Mutations in a nanobody designed against an archaeal mannose-6-phosphate isomerase

Target, mannose-6-phosphate isomerase: MISIFDLKEKMNEVKGKHCSPIDIALVNDQVVRMSYIDGEFHWHKHTDQDELFYILKGKLVIQLKNQQDLTLSEGQIAVIPKGLEHCPKSVEPTYVLLFEPLSLKTRGD

Starting nanobody (the binder), numbered sequentially along the chain: QVQLVETGGGLVQPGGSLRLSCTASGFTVRTKSMTWYRQAPGKQRELVAVILSSGNQKNYTDSVRGRFTISRDNTKNMVYLQMNSLKPEDTAVYYCNVLGDDSWGQGTQVTVSS

Predicted complex (target, then binder):
């Protein structure tokens, strides 16, 4: 049976839980996660994994080591390449979908 | 104290079945994505199966797909691996864990031999 996941229900589940992602769906060896961000995470990297960010609601700044920050608005996608140190932050409640390998440690490696 | 204890391993003939159990204490499995890994002698630990916290979605490494089934019982705080049609290459120590965690228990030995 194919499951249908309602992202509005998942948004309610993560609301207020700063940078505490939930796992939503599997696509082969990849996972779709959702995170709520309201404030600053920490600087980290994913040595062997790319990480896709998609902004469902709000606005996210992804600070990048030795590069210009990325600013993502609702509906925009960016892929942070493996090995690149980054630190997501927001000044408003922001909901992010993440698409990444199962092996990725969300807090960095 | 967070603990995961694996049981149910043993010696079985090729084509046989075993059911592994993982008892969790110190946290609830309901809110966690849970995994089974295995490690054969001299080899790296490899992912066997995963069950997500959301929707009980499951995935398997190709070598066990169709033969192994991961499941959980949230009321008993347990995770299972049903292993059918066992082959000698399934011989390994099997470990359960929370997805993304690097802390490993003792595991349970599975030996498939004629």
């Amino acid at each position: 049976m194919i499951s249908i996941f309602d992202l509005k229900e998942k948004m309610n589940e993560v609301k207020g839980k700063h940078c505490s992602p939930i796992d939503i769906a599997l696509v082969n060896d990849q996972v779709v996660r959702m995170s709520y961000i309201d404030g600053e995470f920490h600087w980290h990297k994913h040595t062997d994994q790319d990480e896709l960010f998609y902004i469902l609601k709000g606005k996210l700044v992804i600070q990048l080591k030795n590069q210009q920050d990325l600013t993502l608005s609702e509906g925009q996608i960016a892929v942070i390449p493996k090995g690149l140190e980054h630190c997501p932050k927001s000044v408003e409640p922001t909901y992010v979908l993440l698409f990444e390998p199962l092996s990725l440690k969300t807090r960095g490696d | 104290q967070v603990q995961l204890v694996e049981t149910g391993g043993g010696l079985v003939q090729p084509g046989g079945s075993l059911r592994l159990s993982c008892t969790a204490s110190g946290f609830t499995v309901r809110t966690k994505s849970m995994t089974w890994y295995r490690q054969a002698p001299g080899k790296q630990r490899e992912l066997v199966a995963v069950i997500l916290s959301s929707g009980n979605q499951k995935n398997y490494t190709d070598s066990v797909r169709g033969r192994f089934t991961i499941s959980r019982d949230n009321t008993k705080n347990m995770v299972y691996l049903q292993m059918n049609s066992l082959k000698p290459e399934d011989t390994a120590v099997y470990y359960c864990n929370v997805l993304g965690d690097d802390s490993w228990g003792q595991g349970t030995q599975v030996t498939v031999s004629s």

All structures and outcomes described here were predicted by computation, and none was tested experimentally.

Round 1 introduced S53→K in the binder's CDR2 and L99→K in its CDR3, and the prediction for binding was a loss. S53 had only grazed target D23, whereas L99 had packed against target L102. The variant could not be placed reliably on the target. Replacing a leucine-to-leucine contact with a charged side chain may have been costly, although either lysine could have been responsible.

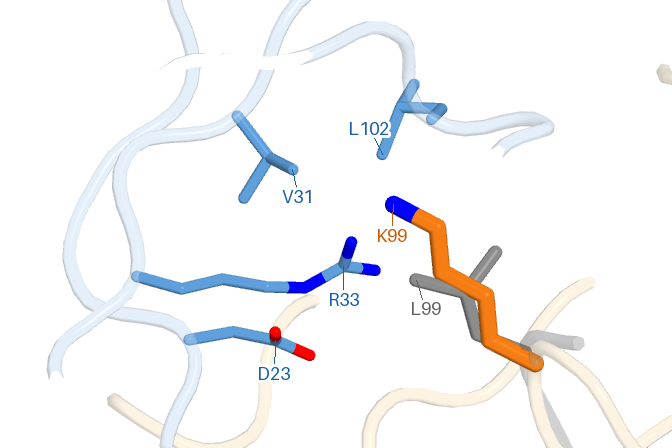
L99→K near target D23, R33 and L102, overlaid on the earlier design's pose, with the old side chain gray, the new one orange and target residues blue. The close-ups each come from a single predicted structure, whose polar contacts are dashed; only those that persist from model to model count as bonds in the text.

For round 2, with L52→W, S53→F and S54→Y in CDR2, the predicted strength of binding shrank. L52 had rested on target D23, A25 and L26, while S54 had hydrogen-bonded to target K10 and touched I24. No dependable pose emerged, perhaps because three consecutive aromatic rings crowded a loop lying close against a target strand.

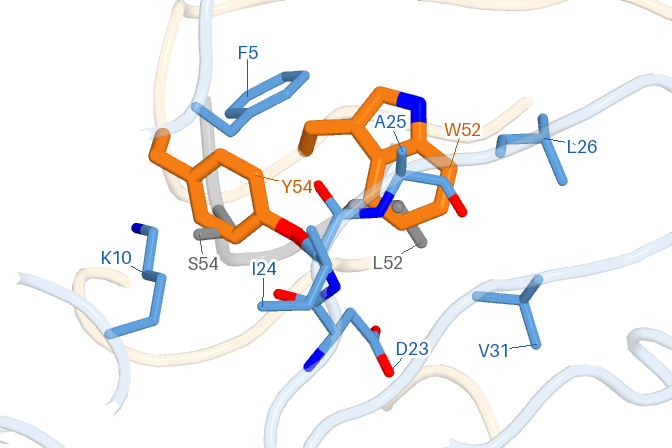
L52→W and S54→Y with target K10, D23, I24, A25 and L26.

With L52→Y and S54→N in round 3, binding was expected to decrease relative to the running best, still the starting design. The binding mode was again uncertain. Asparagine retained the ability to hydrogen-bond at 54, but tyrosine put a rigid, polar-tipped ring where leucine had fitted against target A25 and L26, a plausible source of the loss.

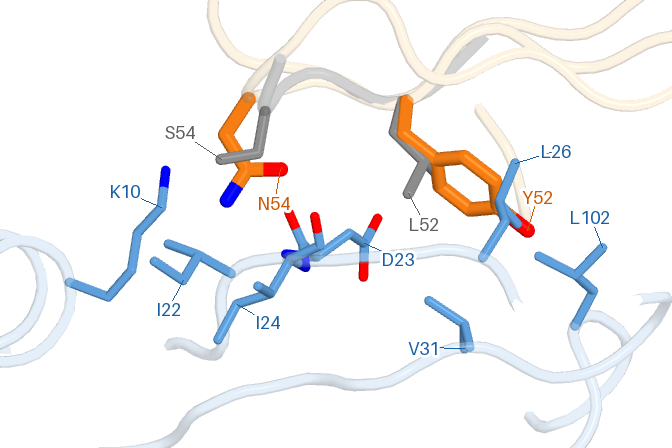
L52→Y and S54→N near target K10, D23, I24 and L26, overlaid on the earlier design's pose.

The prediction for round 4, S54→T and N59→F in CDR2, was a gain. T54 gave up serine's hydrogen bond to target K10, but packed on F5 as well as I24 and bonded to the backbone of D23. F59 exchanged a hydrogen bond to the target's N28 backbone for packing on N28, D29 and L102, while binder V50 lost contact with target L26. The added methyl group and ring probably buried more nonpolar surface. Both mutations entered the running best.

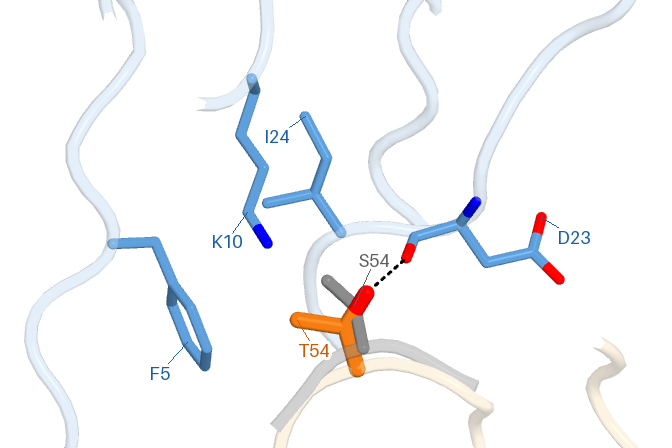
S54→T with target F5, K10, D23 and I24.

For the round 5 variant, T54→I with D102→E in CDR3, modelled binding weakened sharply, and no reliable pose remained. Isoleucine kept threonine's branching but lacked its hydroxyl, the likely partner of the target's D23 backbone. Glutamate kept the charge with which binder D102 had formed a salt bridge to target K105, but its extra length may have disturbed that pairing.

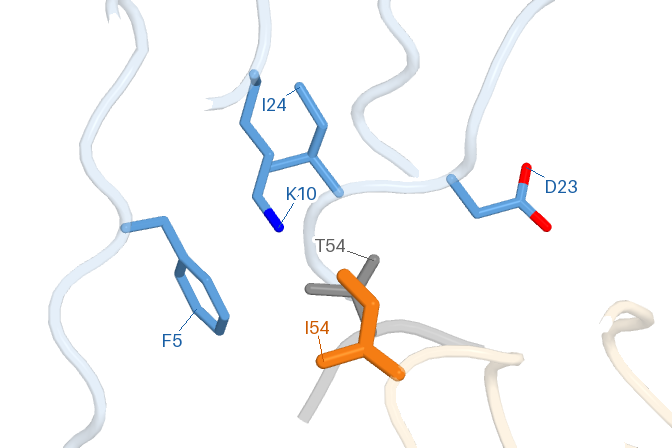
T54→I with target F5, K10, D23 and I24.

Once S53→E and T54→L were made in round 6, binding was expected to fall far below the running best. The complex could not be modelled with confidence. Leucine again left position 54 without a polar group, and glutamate brought a negative charge to a position that had brushed the acidic target D23. Either could have been unfavorable.

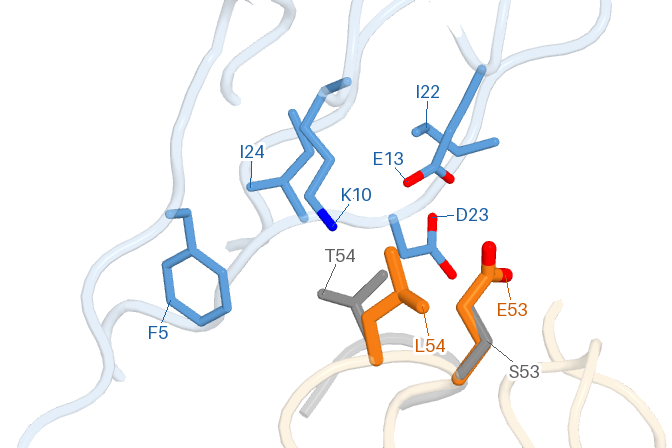
S53→E and T54→L with target F5, K10, E13, D23 and I24.

The prediction for round 7, T54→Y and K58→W in CDR2, was a loss. Y54 reached target E13 with a hydrogen bond, but surrendered threonine's packing on F5 and I24 and its bond to the D23 backbone. W58, like the lysine before it, only skimmed target L26. One distant hydrogen bond apparently did not repay the loss of several close contacts.

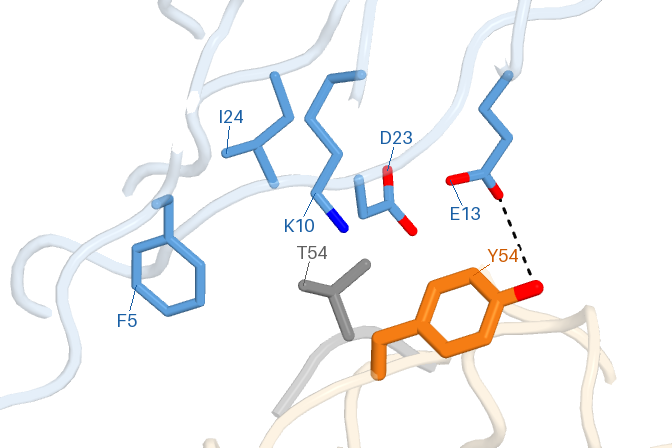
T54→Y with target F5, E13, D23 and I24.

For Q57→L and F59→R, both in CDR2, the computed strength of binding shrank greatly in round 8, leaving no credible pose. Q57 had packed on target F5, A25 and L26 and hydrogen-bonded to the backbones of I24 and L26, and leucine had no amide to offer there. Arginine replaced the ring lying on target N28, D29 and L102 with a flexible, charged chain. Two well-connected residues were thus removed together.

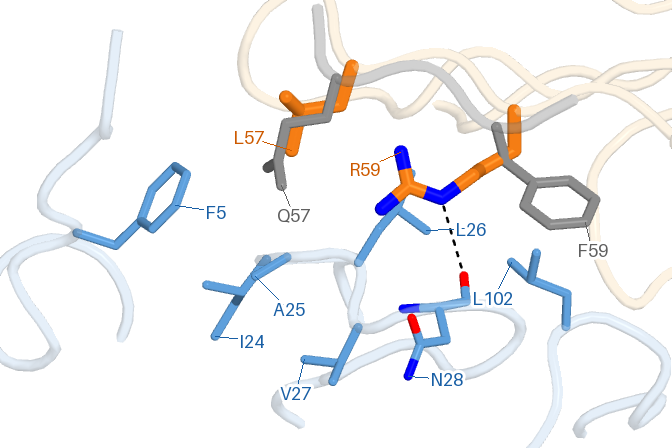
Q57→L and F59→R with target F5, I24, A25, L26, N28 and L102.

With K58→F and the CDR3 mutation G100→Q in round 9, binding was expected to increase relative to the running best. F58 remained marginal to target L26. Where glycine had scarcely reached target K105, Q100 packed on it, bonded to it through its own backbone, and hydrogen-bonded to both the backbone and side chain of target T106. This network seemed to outweigh the loss of three contacts: binder T54 with the target's D23 backbone, binder F59 with target N28, and the packing of binder D102 on target K105. Both mutations were carried forward.

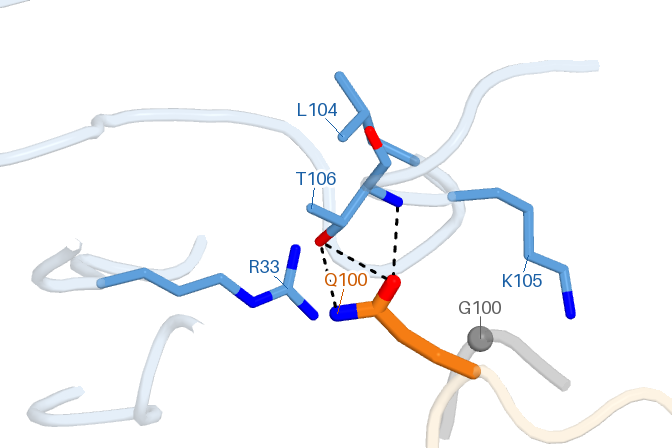
G100→Q with target R33, L104, K105 and T106.

The prediction for round 10, L52→Y with D101→N in CDR3, was a large loss, and the pose became unreliable. D101 had made little contact with target K105, although its charge may have helped from a distance. An aromatic replacement of L52 had again accompanied a loss, suggesting that the surface at target D23, A25 and L26 suited leucine better.

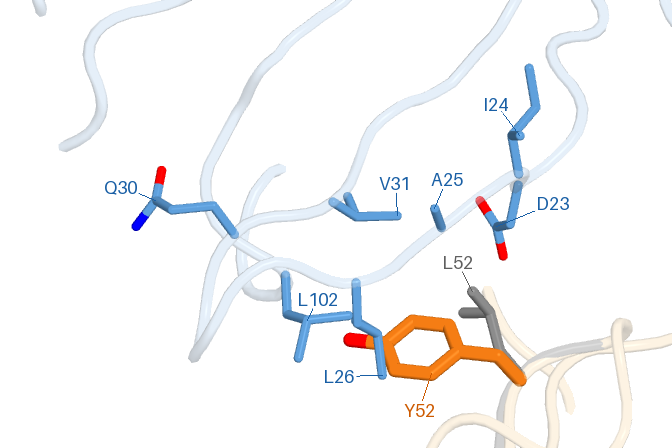
L52→Y near target D23, A25, L26 and V31, overlaid on the earlier design's pose.

For round 11, T54→S with Q100→H, predicted binding weakened. T54 had packed on target F5 and I24 and by now bonded to the I24 backbone, whereas S54 held no lasting contact. H100 left target K105 and T106 to pack on R33, L102 and L104, hydrogen-bonding to R33 and to both leucine backbones. Binder V50 also gained contact with target L102. These new interactions apparently did not make up for those lost at both positions.

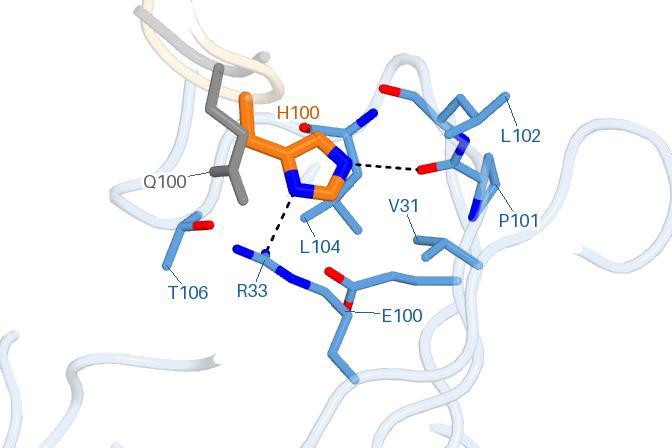
Q100→H with target R33, L102, L104 and T106.

Once L52→F and F59→I were combined in round 12, binding was expected to drop steeply, with no trustworthy pose. L52 had lain on target D23, A25 and L26, and F59 on target D29 and L102. Both replacements were still hydrophobic, so shape probably mattered as well as nonpolar character.

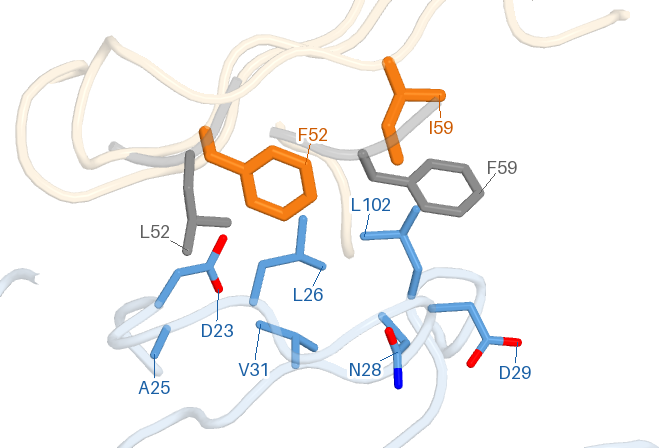
L52→F and F59→I with target D23, A25, L26, D29 and L102.

The prediction for round 13, F59→Q and Q100→S, was a large loss. Glutamine removed the ring from target D29 and L102, and serine was probably too short to reproduce the contacts of Q100 with target K105 and T106. The binder's placement was left unresolved.

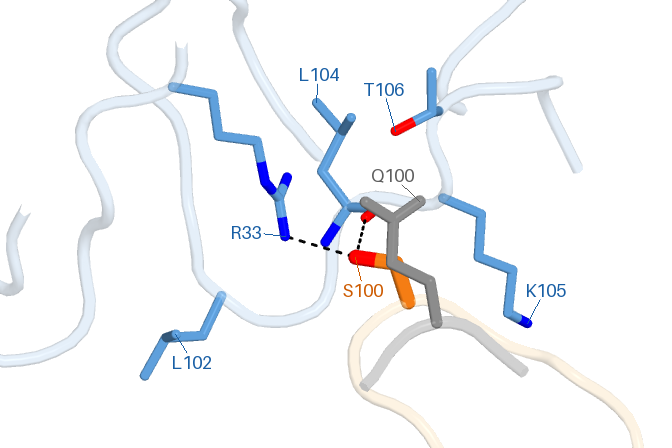
Q100→S with target R33, L102, K105 and T106.

For F59→N and Q100→G in round 14, the modelled strength of binding fell markedly, again without a dependable pose. These reversions removed the ring on target L102 and the amide at target T106. The starting design had adopted a pose with both N59 and G100, however, so the contacts did not fully explain the result.

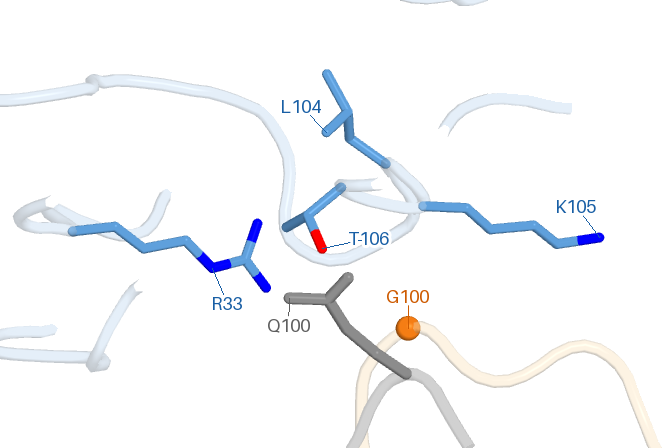
Q100→G with target R33, L104, K105 and T106.

With S53→H and Q57→Y in round 15, binding was expected to decrease relative to the running best. H53 packed on target D23, and binder V50 picked up target L102. Y57 preserved glutamine's packing on target F5, A25 and L26, but lost its hydrogen bond to the L26 backbone. That bond may have been worth more than the added packing.

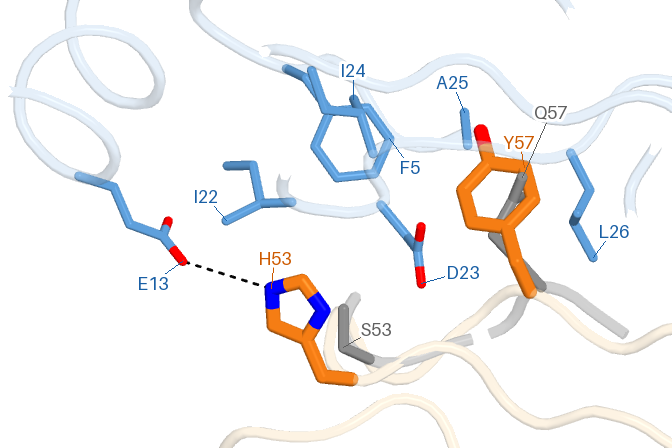
S53→H and Q57→Y with target F5, D23, A25 and L26.

The prediction for round 16, T54→E and F58→Y, was a gain. E54 traded threonine's contacts with target F5 and I24 for a salt bridge to K10 on a target helix, and the backbone of binder G55 gained a hydrogen bond to target S3. Y58 stayed at the fringe of target L26. Charge pairing therefore appeared to be a second way to use position 54, and the variant became the running best.

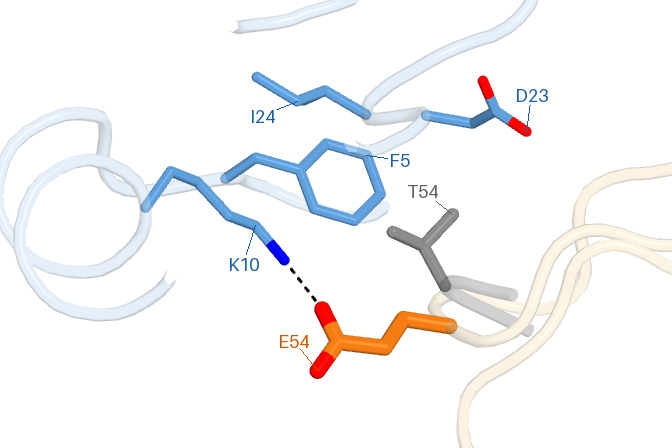
T54→E with target F5, K10, D23 and I24.

For round 17, which combined S33→T in CDR1 with E54→T and G55→R in CDR2, the predicted strength of binding grew. T33 kept serine's hydrogen bond to target D23. T54 relinquished the salt bridge to target K10 and recovered its packing on F5 and I24 and its bond to the I24 backbone. R55 bonded to target S3 through its backbone, as glycine had, and binder N56 added another bond to S3. Binder L47 lost contact with target L102, and binder Q57 lost a bond to the target's I24 backbone. The contacts did not single out a cause, and all three mutations were kept.

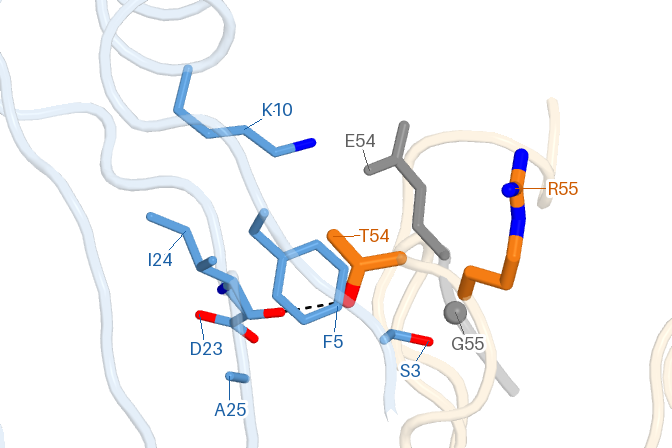
E54→T and G55→R with target S3, F5, K10, D23 and I24.

The round 17 design was the best overall, with a confidently modelled interface and much stronger predicted binding than the start. It carried S33→T, S54→T, G55→R, K58→Y, N59→F and G100→Q.

Final nanobody: QVQLVETGGGLVQPGGSLRLSCTASGFTVRTKTMTWYRQAPGKQRELVAVILSTRNQYFYTDSVRGRFTISRDNTKNMVYLQMNSLKPEDTAVYYCNVLQDDSWGQGTQVTVSS

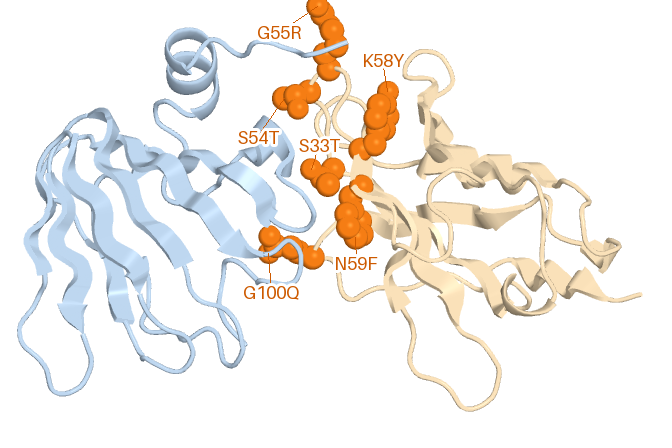
The final complex, with the target pale blue, the binder pale orange and side chains that differ from the start as orange spheres.

The predictions favored a binder that held the target's D23–L26 strand, mainly through CDR2, and its K105–T106 loop through CDR3. On the strand, they favored a small hydroxyl residue at binder 33 for target D23, leucine at 52 for packing, and glutamine at 57 to bond to the backbone. Binder 54 suited either threonine, against target F5 and I24, or glutamate, paired with target K10. Binder 55 and 56 supplied hydrogen bonds to target S3, while 58 made little contact with any side chain tried. Phenylalanine was preferred at binder 59, over target D29 and L102, as were glutamine at binder 100 and aspartate at binder 102 for the K105–T106 loop. Because mutations were always made in combination, individual effects remained inferences, but the predictions disfavored aromatic rings at 52, large or charged residues at 53, purely hydrophobic or aromatic residues at 54, lysine at 99, and loss of the ring at 59 or the amides at 57 and 100.